Client: The target is a protein-tyrosine-phosphatase from Salinivibrio.

Target sequence: MIDAKDNVSLNARADETPMHGDTVPSKPVVLFLCDGKHGASLMAAAVMVNKASSFFDVHCAHTSSTMHTAQASKALIQFQLSTSGITPSPLAELRLTYVDYLVAMNPAAVQSGLPLPDYGKFVPWDVTEHSEAGLTAVLRTINQNINYFLSLYLFR

Starting minibinder: SLEETEKVFEKYAKDQPPEDQEVFRKFLELLKTAPQKDVIAFMMQVDPDSNLKDSLMAFLLKEKAKQ

The two are predicted to dock like this:
């Protein structure tokens, strides 16, 4: 986008720049990415949508071809969290070329060799879907990390 | 106003332990008297494992949505 303050130097009367510039701020894009084993990115997306969908455009993806979601769904129900409006995508099929925040749910999520979208900030979490502790404990850790994320990036 | 402060406390803090209720009251006072940076610094120091943190966040998110 050309500098909006000095755009007039281009002598544009109709609509000033390609067809239509985005003059309305869009919500920052957050992508939660997991390895697909336990649905951690779905759990994180559900938490953030419940708290802050009016402030962020939230997506979730997984490096596996399919995501195992049964235990994640049970944990979300226990916390009365819906996944409505959240469609997990295999990373290989992701259409996003840029995200403002790329949140890795564990190190394995970014070690698959698949290309990642470009990002403004990389946010490495390690919530490791510790199956021994159960996904309720993982979801609690996710909630804590999201509260910290919001404190850093929405309120500062 | 006092009535508005009490409504906020009732909605977000009434079911918390007494020590957390007192922290929430301090938070509300900071909102009235302190710069935003000090309010955020206060919230960043609240125990991330606490239900109080969730209540503070829920309140701040609702206030942000009004802007």
């Amino acid at each position: 986008m050309i500098d909006a303050k000095d755009n007039v130097s281009l002598n544009a009367r109709a609509d000033e720049t390609p067809m239509h510039g985005d003059t309305v701020p869009s919500k920052p894009v957050v992508l939660f990415l997991c390895d697909g084993k336990h649905g951690a990115s779905l759990m994180a997306a559900a938490v953030m949508v419940n708290k802050a969908s009016s402030f962020f455009d939230v997506h979730c993806a997984h490096t596996s071809s399919t995501m195992h979601t049964a235990q994640a769904s049970k944990a979300l129900i226990q916390f009365q969290l819906s996944t409505s409006g959240i469609t997990p995508s295999p990373l290989a099929e992701l259409r996003l070329t840029y995200v403002d925040y790329l949140v890795a749910m564990n190190p394995a999520a970014v070690q698959s060799g698949l290309p990642l979208p470009d990002y403004g900030k990389f946010v490495p979490w390690d919530v490791t879907e510790h199956s021994e502790a159960g996904l309720t404990a993982v979801l609690r850790t996710i909630n804590q990390n999201i509260n910290y994320f919001l404190s850093l990036y929405l309120f500062r | 106003s006092l009535e508005e402060t009490e409504k906020v406390f009732e909605k977000y803090a009434k079911d918390q332990p007494p020590e957390d209720q007192e922290v929430f009251r301090k938070f509300l006072e900071l909102l009235k008297t302190a710069p935003q940076k000090d309010v955020i610094a206060f919230m960043m120091q609240v125990d991330p494992d606490s239900n109080l943190k969730d209540s503070l966040m829920a309140f701040l998110l609702k206030e942000k949505a009004k802007q």

Consultant: All structures and binding effects here are computed predictions that only experiments could confirm.

Client: What does M44Y do in the binder's third helix?

Consultant: It is predicted to bind more weakly, so the starting design remains the current lead. M44 rests against the target's Y148, S151 and L152, whereas the mutant cannot be placed reliably. A rigid ring may fit there less easily than flexible methionine.

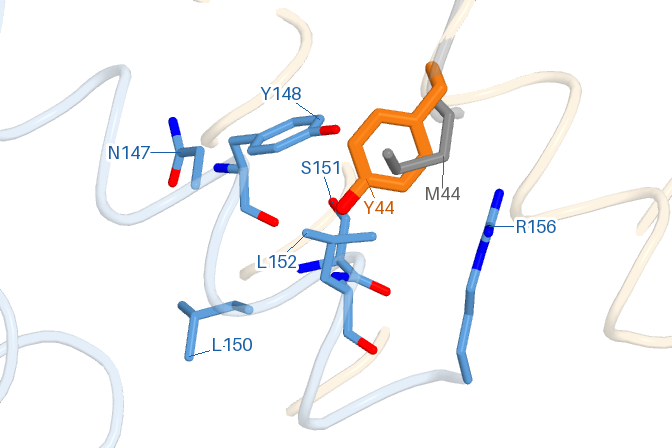
M44Y is overlaid on the earlier pose, with the old side chain gray, the new one orange and target residues, including Y148, S151 and L152, blue. Only one of the repeated predictions is pictured each time, with dashes for its possible hydrogen bonds; some don't hold up in repeat predictions, and the text doesn't count them.

Client: And S50G, in the loop before helix 4?

Consultant: The modelled interaction gets much stronger, and this becomes the current lead. Neither residue holds a steady contact, but the binder shifts: its E19 and E22 reach the target's Y148, while its I40 leaves the target's F155. Glycine's backbone freedom may allow this new seating.

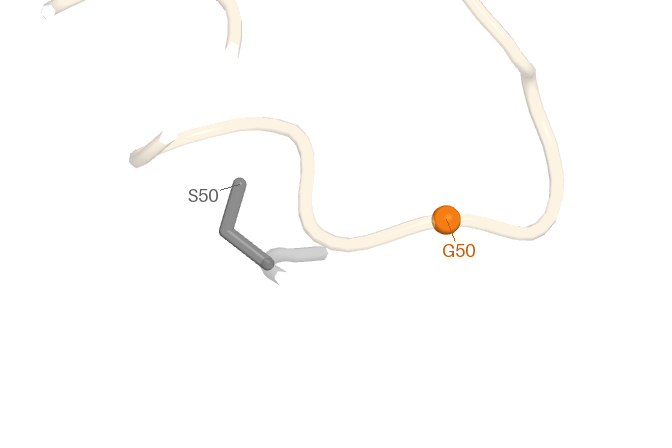
S50G is shown with the old binder overlaid on the new pose and no target residue near enough to draw.

Client: How about L60M in helix 4?

Consultant: That is predicted to be advantageous and is carried forward. Both side chains lie against the target's F155. Methionine may mould to the ring better, though the contacts do not clearly explain the gain.

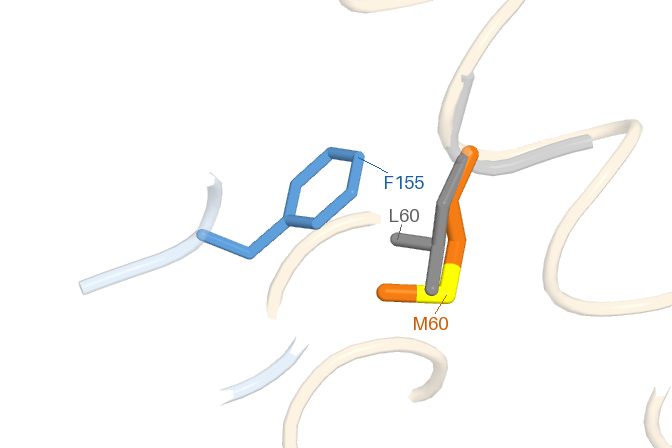
L60M is shown beside the target's F155.

Client: What happens with D54N in the same helix?

Consultant: The mutant is far less likely to bind, by the model, and is dropped. D54 forms a salt bridge with the target's K51 and hydrogen bonds to its N143 and N147. With neutral asparagine, no dependable complex emerges, suggesting that this version of the binder relies on the charge.

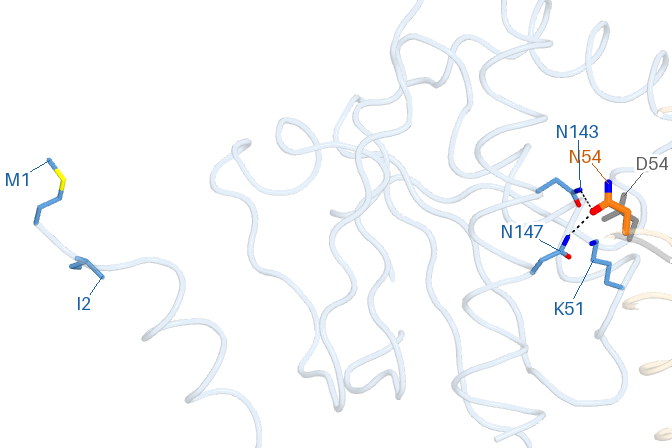
D54N appears with target residues including K51, N143 and N147.

Client: What about E22Y/N51R/D54W, across helices 2 and 4?

Consultant: Together they are predicted to be very damaging, so the current lead stands. The binder's E22 lies against the target's Y148 and L152, and its N51 grazes the target's N143; the mutant's placement is uncertain. Bulky tryptophan in D54's polar site is a plausible cause, but the mutations cannot be separated.

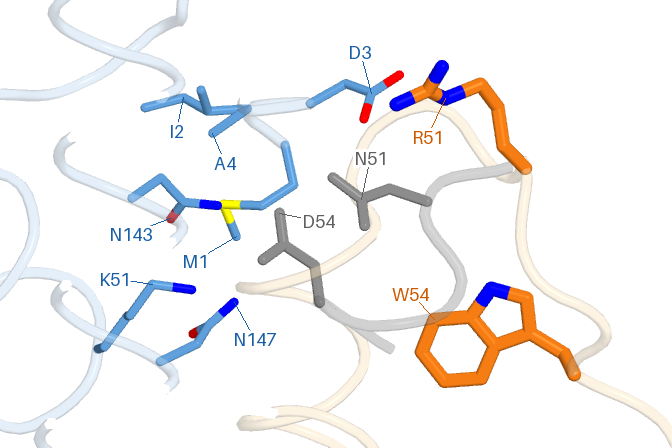
D54W and N51R are overlaid on the earlier pose near the target's K51, N143 and N147.

Client: And V8I/M43L/K53F, in helices 1, 3 and 4?

Consultant: This mutant is predicted to bind more tightly and becomes the current lead. Where V8 and M43 have no stable contact, I8 meets the target's F155 and L43 its Q144. F53, like the lysine, only brushes the target's Q144 and N147. The binder also moves, bringing its F27 and L31 onto the target's S151 and taking its E19 and E22 off the target's Y148. Better hydrophobic packing may explain the gain, though no single mutation can be credited.

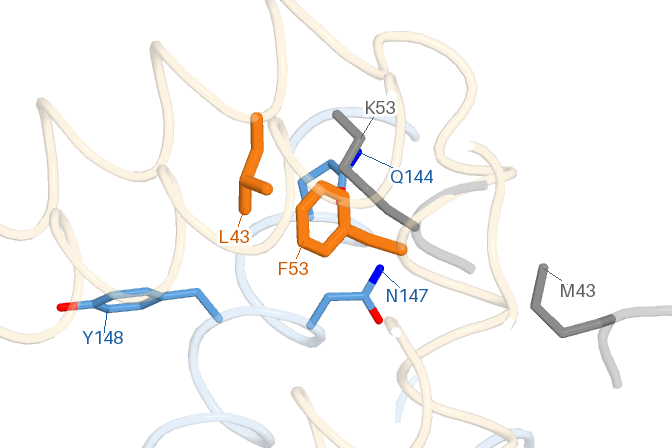
K53F and M43L are shown with the target's Q144, N147 and Y148.

Client: What does T5S/F9L/D54N do, in helices 1 and 4?

Consultant: It is predicted to be tolerated, with no real gain, and is not adopted. S5 keeps threonine's hydrogen bond to the target's S151 backbone, while L9 loses a faint touch there. N54 hydrogen bonds to the target's K51, N143 and N147. The salt bridge thus seems dispensable here, perhaps because the rearranged interface or the accompanying mutations compensate.

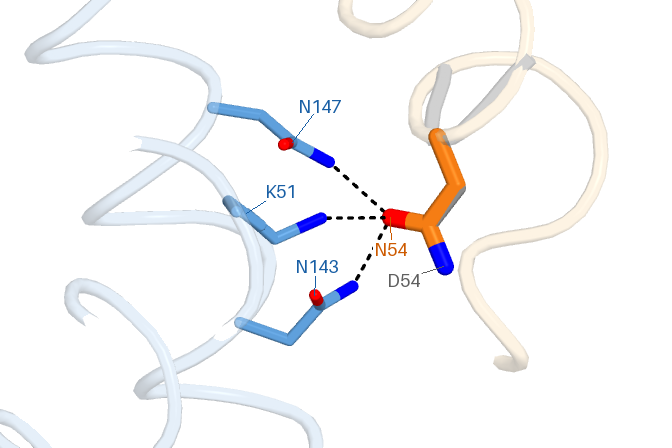
D54N is drawn among the target's K51, N143 and N147.

Client: How does F53L fare in helix 4?

Consultant: The modelled interaction gets weaker, so F53 stays. Leucine retains only the light contact with the target's N147, and the binder shifts, pulling its L31 off the target's Y148, S151 and L152. The ring may help maintain the pose despite making little contact itself.

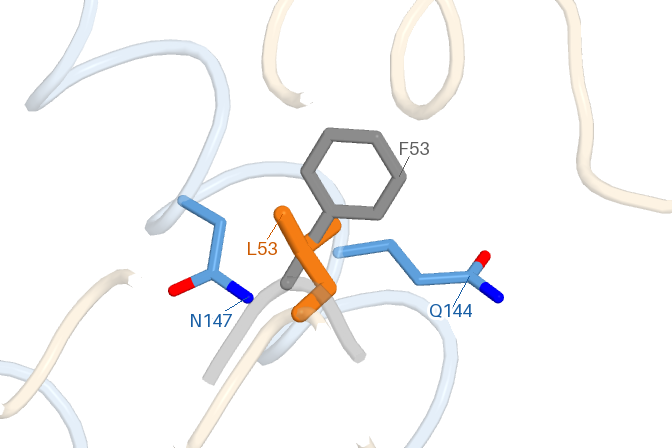
F53L is shown near the target's Q144 and N147.

Client: And T5K in helix 1?

Consultant: Predicted binding is essentially unchanged, and T5 stays. Lysine keeps the hydrogen bond to the target's S151 backbone, adds one to its L152 backbone and leans on its F155. Threonine, serine and lysine can all donate hydrogen bonds, which may be what this site needs.

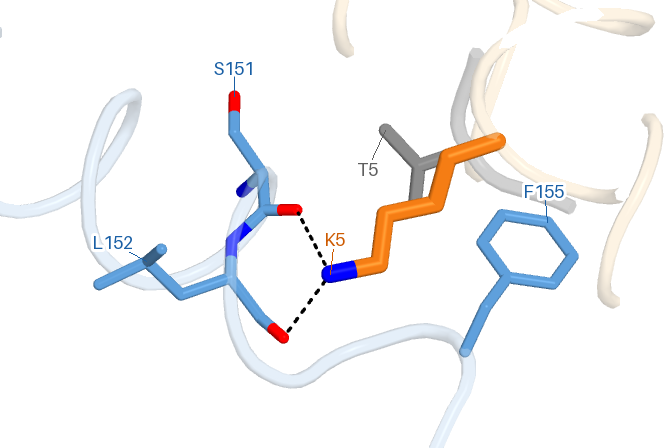
T5K appears with the target's S151, L152 and F155.

Client: What about Q36A/D47Q/L61F, spanning helix 3, the following loop and helix 4?

Consultant: By the model, this mutant is much less likely to bind, and it is set aside. In the current lead, Q36 hydrogen bonds to the target's P124 backbone, D47 bonds to its Q144, and L61 nestles among its K51, A52, F55 and L154. The mutant has no trustworthy placement. Lost polar bonds or crowding by phenylalanine could each contribute.

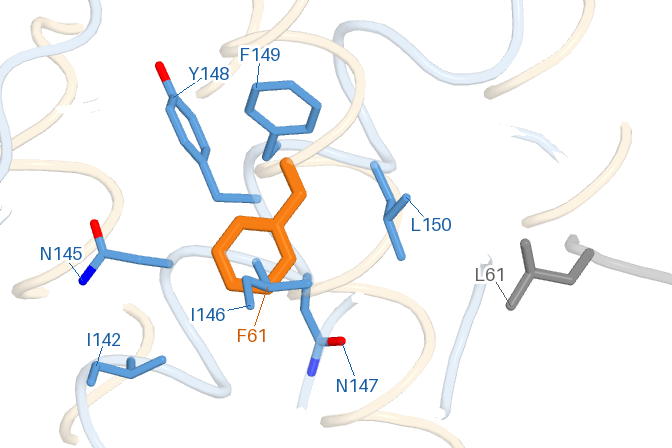
L61F is overlaid on the earlier pose, with target residues including I146, F149 and L150.

Client: What comes of K64E, near the end of helix 4?

Consultant: It is predicted to bind far more weakly, so K64 is retained. Lysine stretches across the target's F55, L154 and F155, whereas glutamate reaches only F155 and the pose changes. Lysine's long hydrocarbon stem probably suits this greasy patch better than a shorter acid, though the charge reversal may also matter.

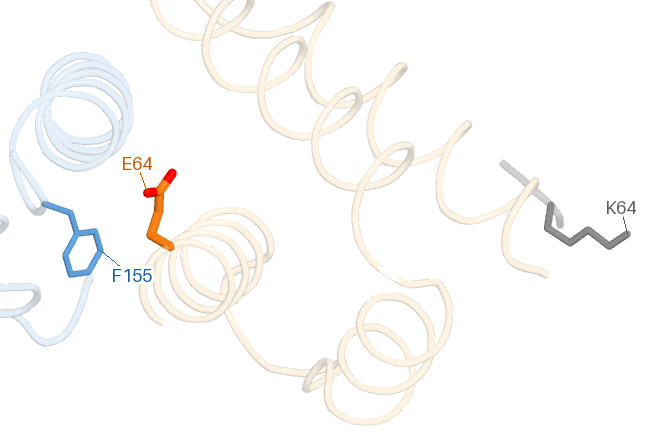
K64E is shown beside the target's F155.

Client: And I40W in helix 3?

Consultant: The modelled interaction gets much weaker, and I40 stays. Isoleucine sits against the target's N145 and Y148. Tryptophan reaches the target's T141 and Q144 and hydrogen bonds to its N145, but leaves Y148, while the binder's Q36 loses its bond to the target's P124. The large ring seems to gain contacts at its neighbours' expense.

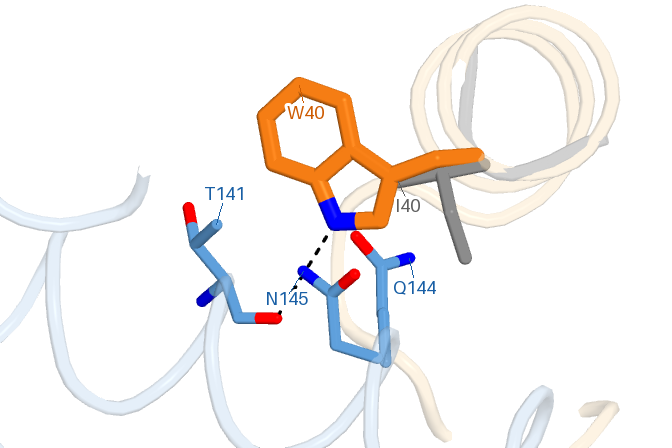
I40W is drawn with the target's T141, Q144 and N145.

Client: How about D49Y/G50H/Q67V, in the loop before helix 4 and at the tail?

Consultant: The combination is predicted to be neutral, leaving the current lead in place. Y49 trades a salt bridge with the target's R140 for packing, and H50 settles against its F79, R140, N143 and Q144, where glycine makes little contact. V67 gives up glutamine's contact with the target's F155. Gains and losses may cancel.

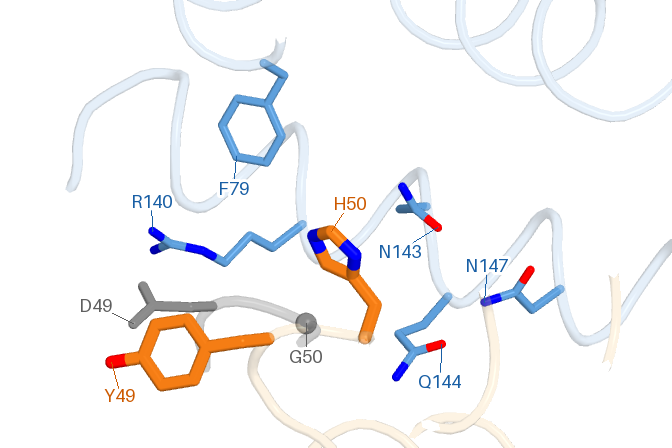
G50H and D49Y appear with the target's F79, R140, N143, Q144 and N147.

Client: What does M57R do in helix 4?

Consultant: It is predicted to be severely damaging and is discarded. M57 lies against the target's N147 and L150, and the mutant finds no convincing binding position. Arginine probably brings a charge into a spot that favors a nonpolar chain.

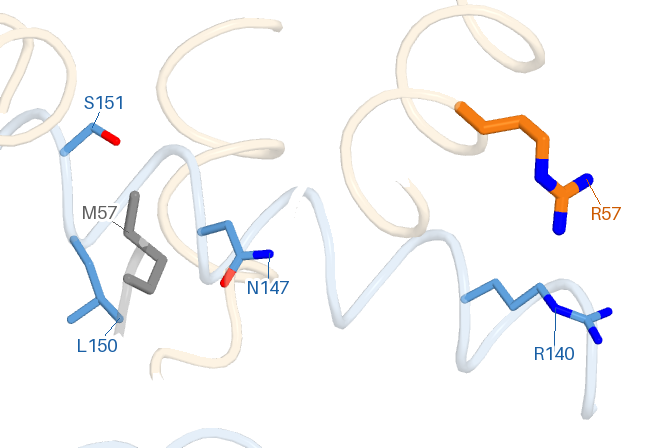
M57R is overlaid on the earlier pose beside the target's R140, N147, L150 and S151.

Client: And L43Y in helix 3?

Consultant: Binding is predicted to be much weaker, so L43 remains. Either residue touches the target's Q144, but with tyrosine the binder loses hydrogen bonds from its D47 to that glutamine and from its Q36 to the target's P124. The extra bulk may disturb their alignment.

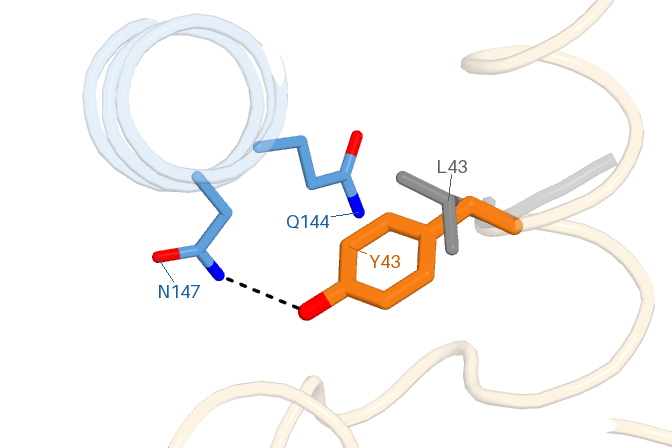
L43Y is shown with the target's Q144 and N147.

Client: What about its neighbour, M44N?

Consultant: That is predicted to be tolerated, without enough benefit to keep. M44 now rests on the target's R140, T141 and Q144, and asparagine merely skims Q144. A new backbone hydrogen bond from the binder's L43 to that glutamine may offset one lost from its D47.

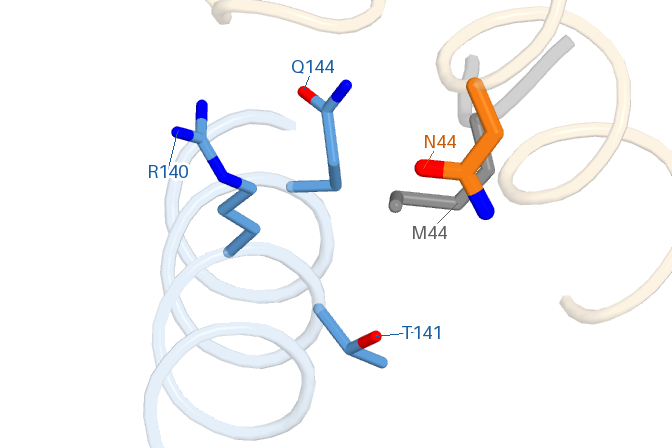
M44N appears beside the target's R140, T141 and Q144.

Client: How does S1I fare, at the binder's N terminus?

Consultant: The mutant is less likely to bind, by the model, and S1 stays. Serine's backbone hydrogen bonds to the backbone of the target's F155. Isoleucine makes no lasting contact, and the binder's L31 slips off the target's Y148 and S151. A branched side chain may disfavor the backbone shape that bond needs.

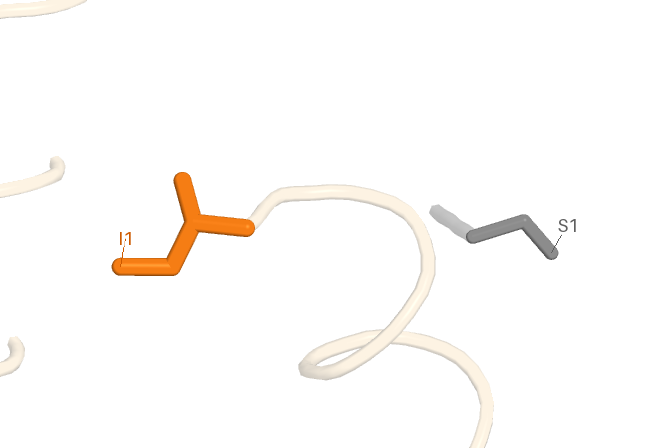
S1I is shown with no target residue close enough to draw.

Client: And E4W in helix 1?

Consultant: The modelled interaction weakens sharply, so E4 is kept. Glutamate lies against the target's F155, but tryptophan does not engage the target, and the shifted binder loses its L31 packing. The ring may be too large to sit where glutamate does.

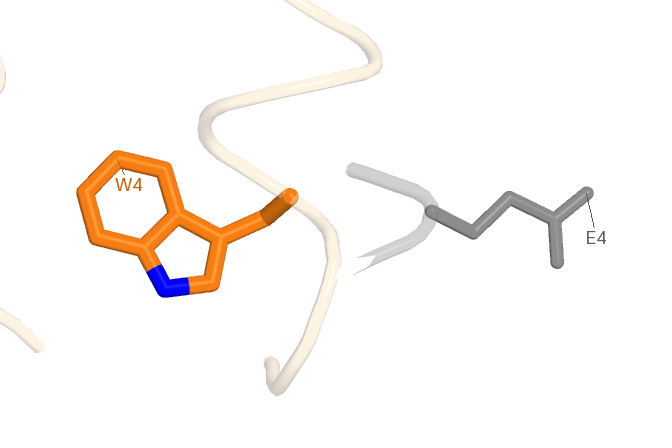
E4W is shown with the old binder overlaid on the new pose and no target residue in range.

Client: What happens with D47G, in the loop after helix 3?

Consultant: It is predicted to be highly damaging and is not taken up. D47 hydrogen bonds to the target's Q144 through both backbone and side chain. Glycine loses these, and the binder swings its E19 and E22 back onto the target's Y148. Added flexibility here probably loosens an anchor.

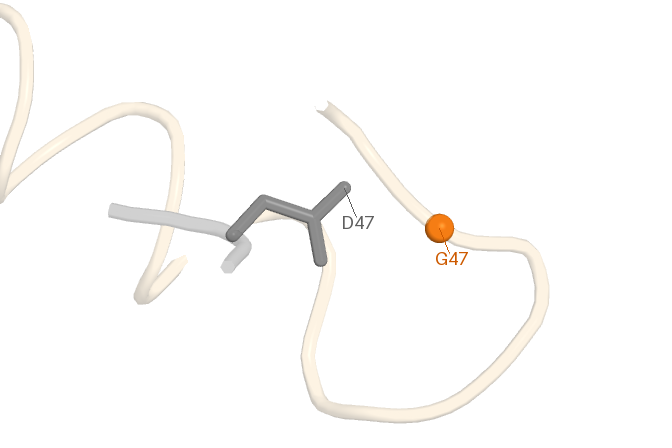
D47G is shown with no target residue near enough to include.

Client: Which design comes out best overall?

Consultant: The one carrying V8I/M43L/S50G/K53F/L60M. It is predicted to bind far more tightly than the start, with a confidently modelled interface.

Final sequence: SLEETEKIFEKYAKDQPPEDQEVFRKFLELLKTAPQKDVIAFLMQVDPDGNLFDSLMAFMLKEKAKQ

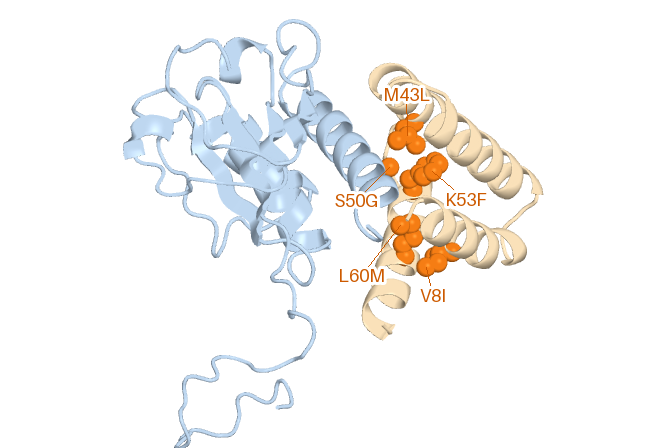
The final complex is shown with the target pale blue, the binder pale orange and side chains that differ from the start as orange spheres.

Client: So what does this target want from a binder?

Consultant: The predictions favor nonpolar packing along the target's C-terminal helix and tail. The binder's L31, V39 and I40 cover the target's Y148, and its M57 covers the target's L150. The patch formed by the target's F55, L154 and F155 takes aliphatic chains from the binder's I8, M60 and L61, helped by its E4 and K64.

Around this, they favor hydrogen-bonding groups: the binder's S1 backbone, a donor at position 5, Q36, and D47 facing the target's Q144. Aspartate is the safer choice at binder position 54, opposite the target's K51, N143 and N147, since asparagine is tolerated in only one of the settings tried. Glycine is preferred over serine at 50, and phenylalanine over leucine at 53, apparently for their effect on the pose.

They disfavor large aromatics at binder positions 4, 40 and 43, isoleucine at 1, glycine at 47, arginine at 57 and glutamate at 64. Added contacts are not predicted to help when they come at the cost of the surrounding fit.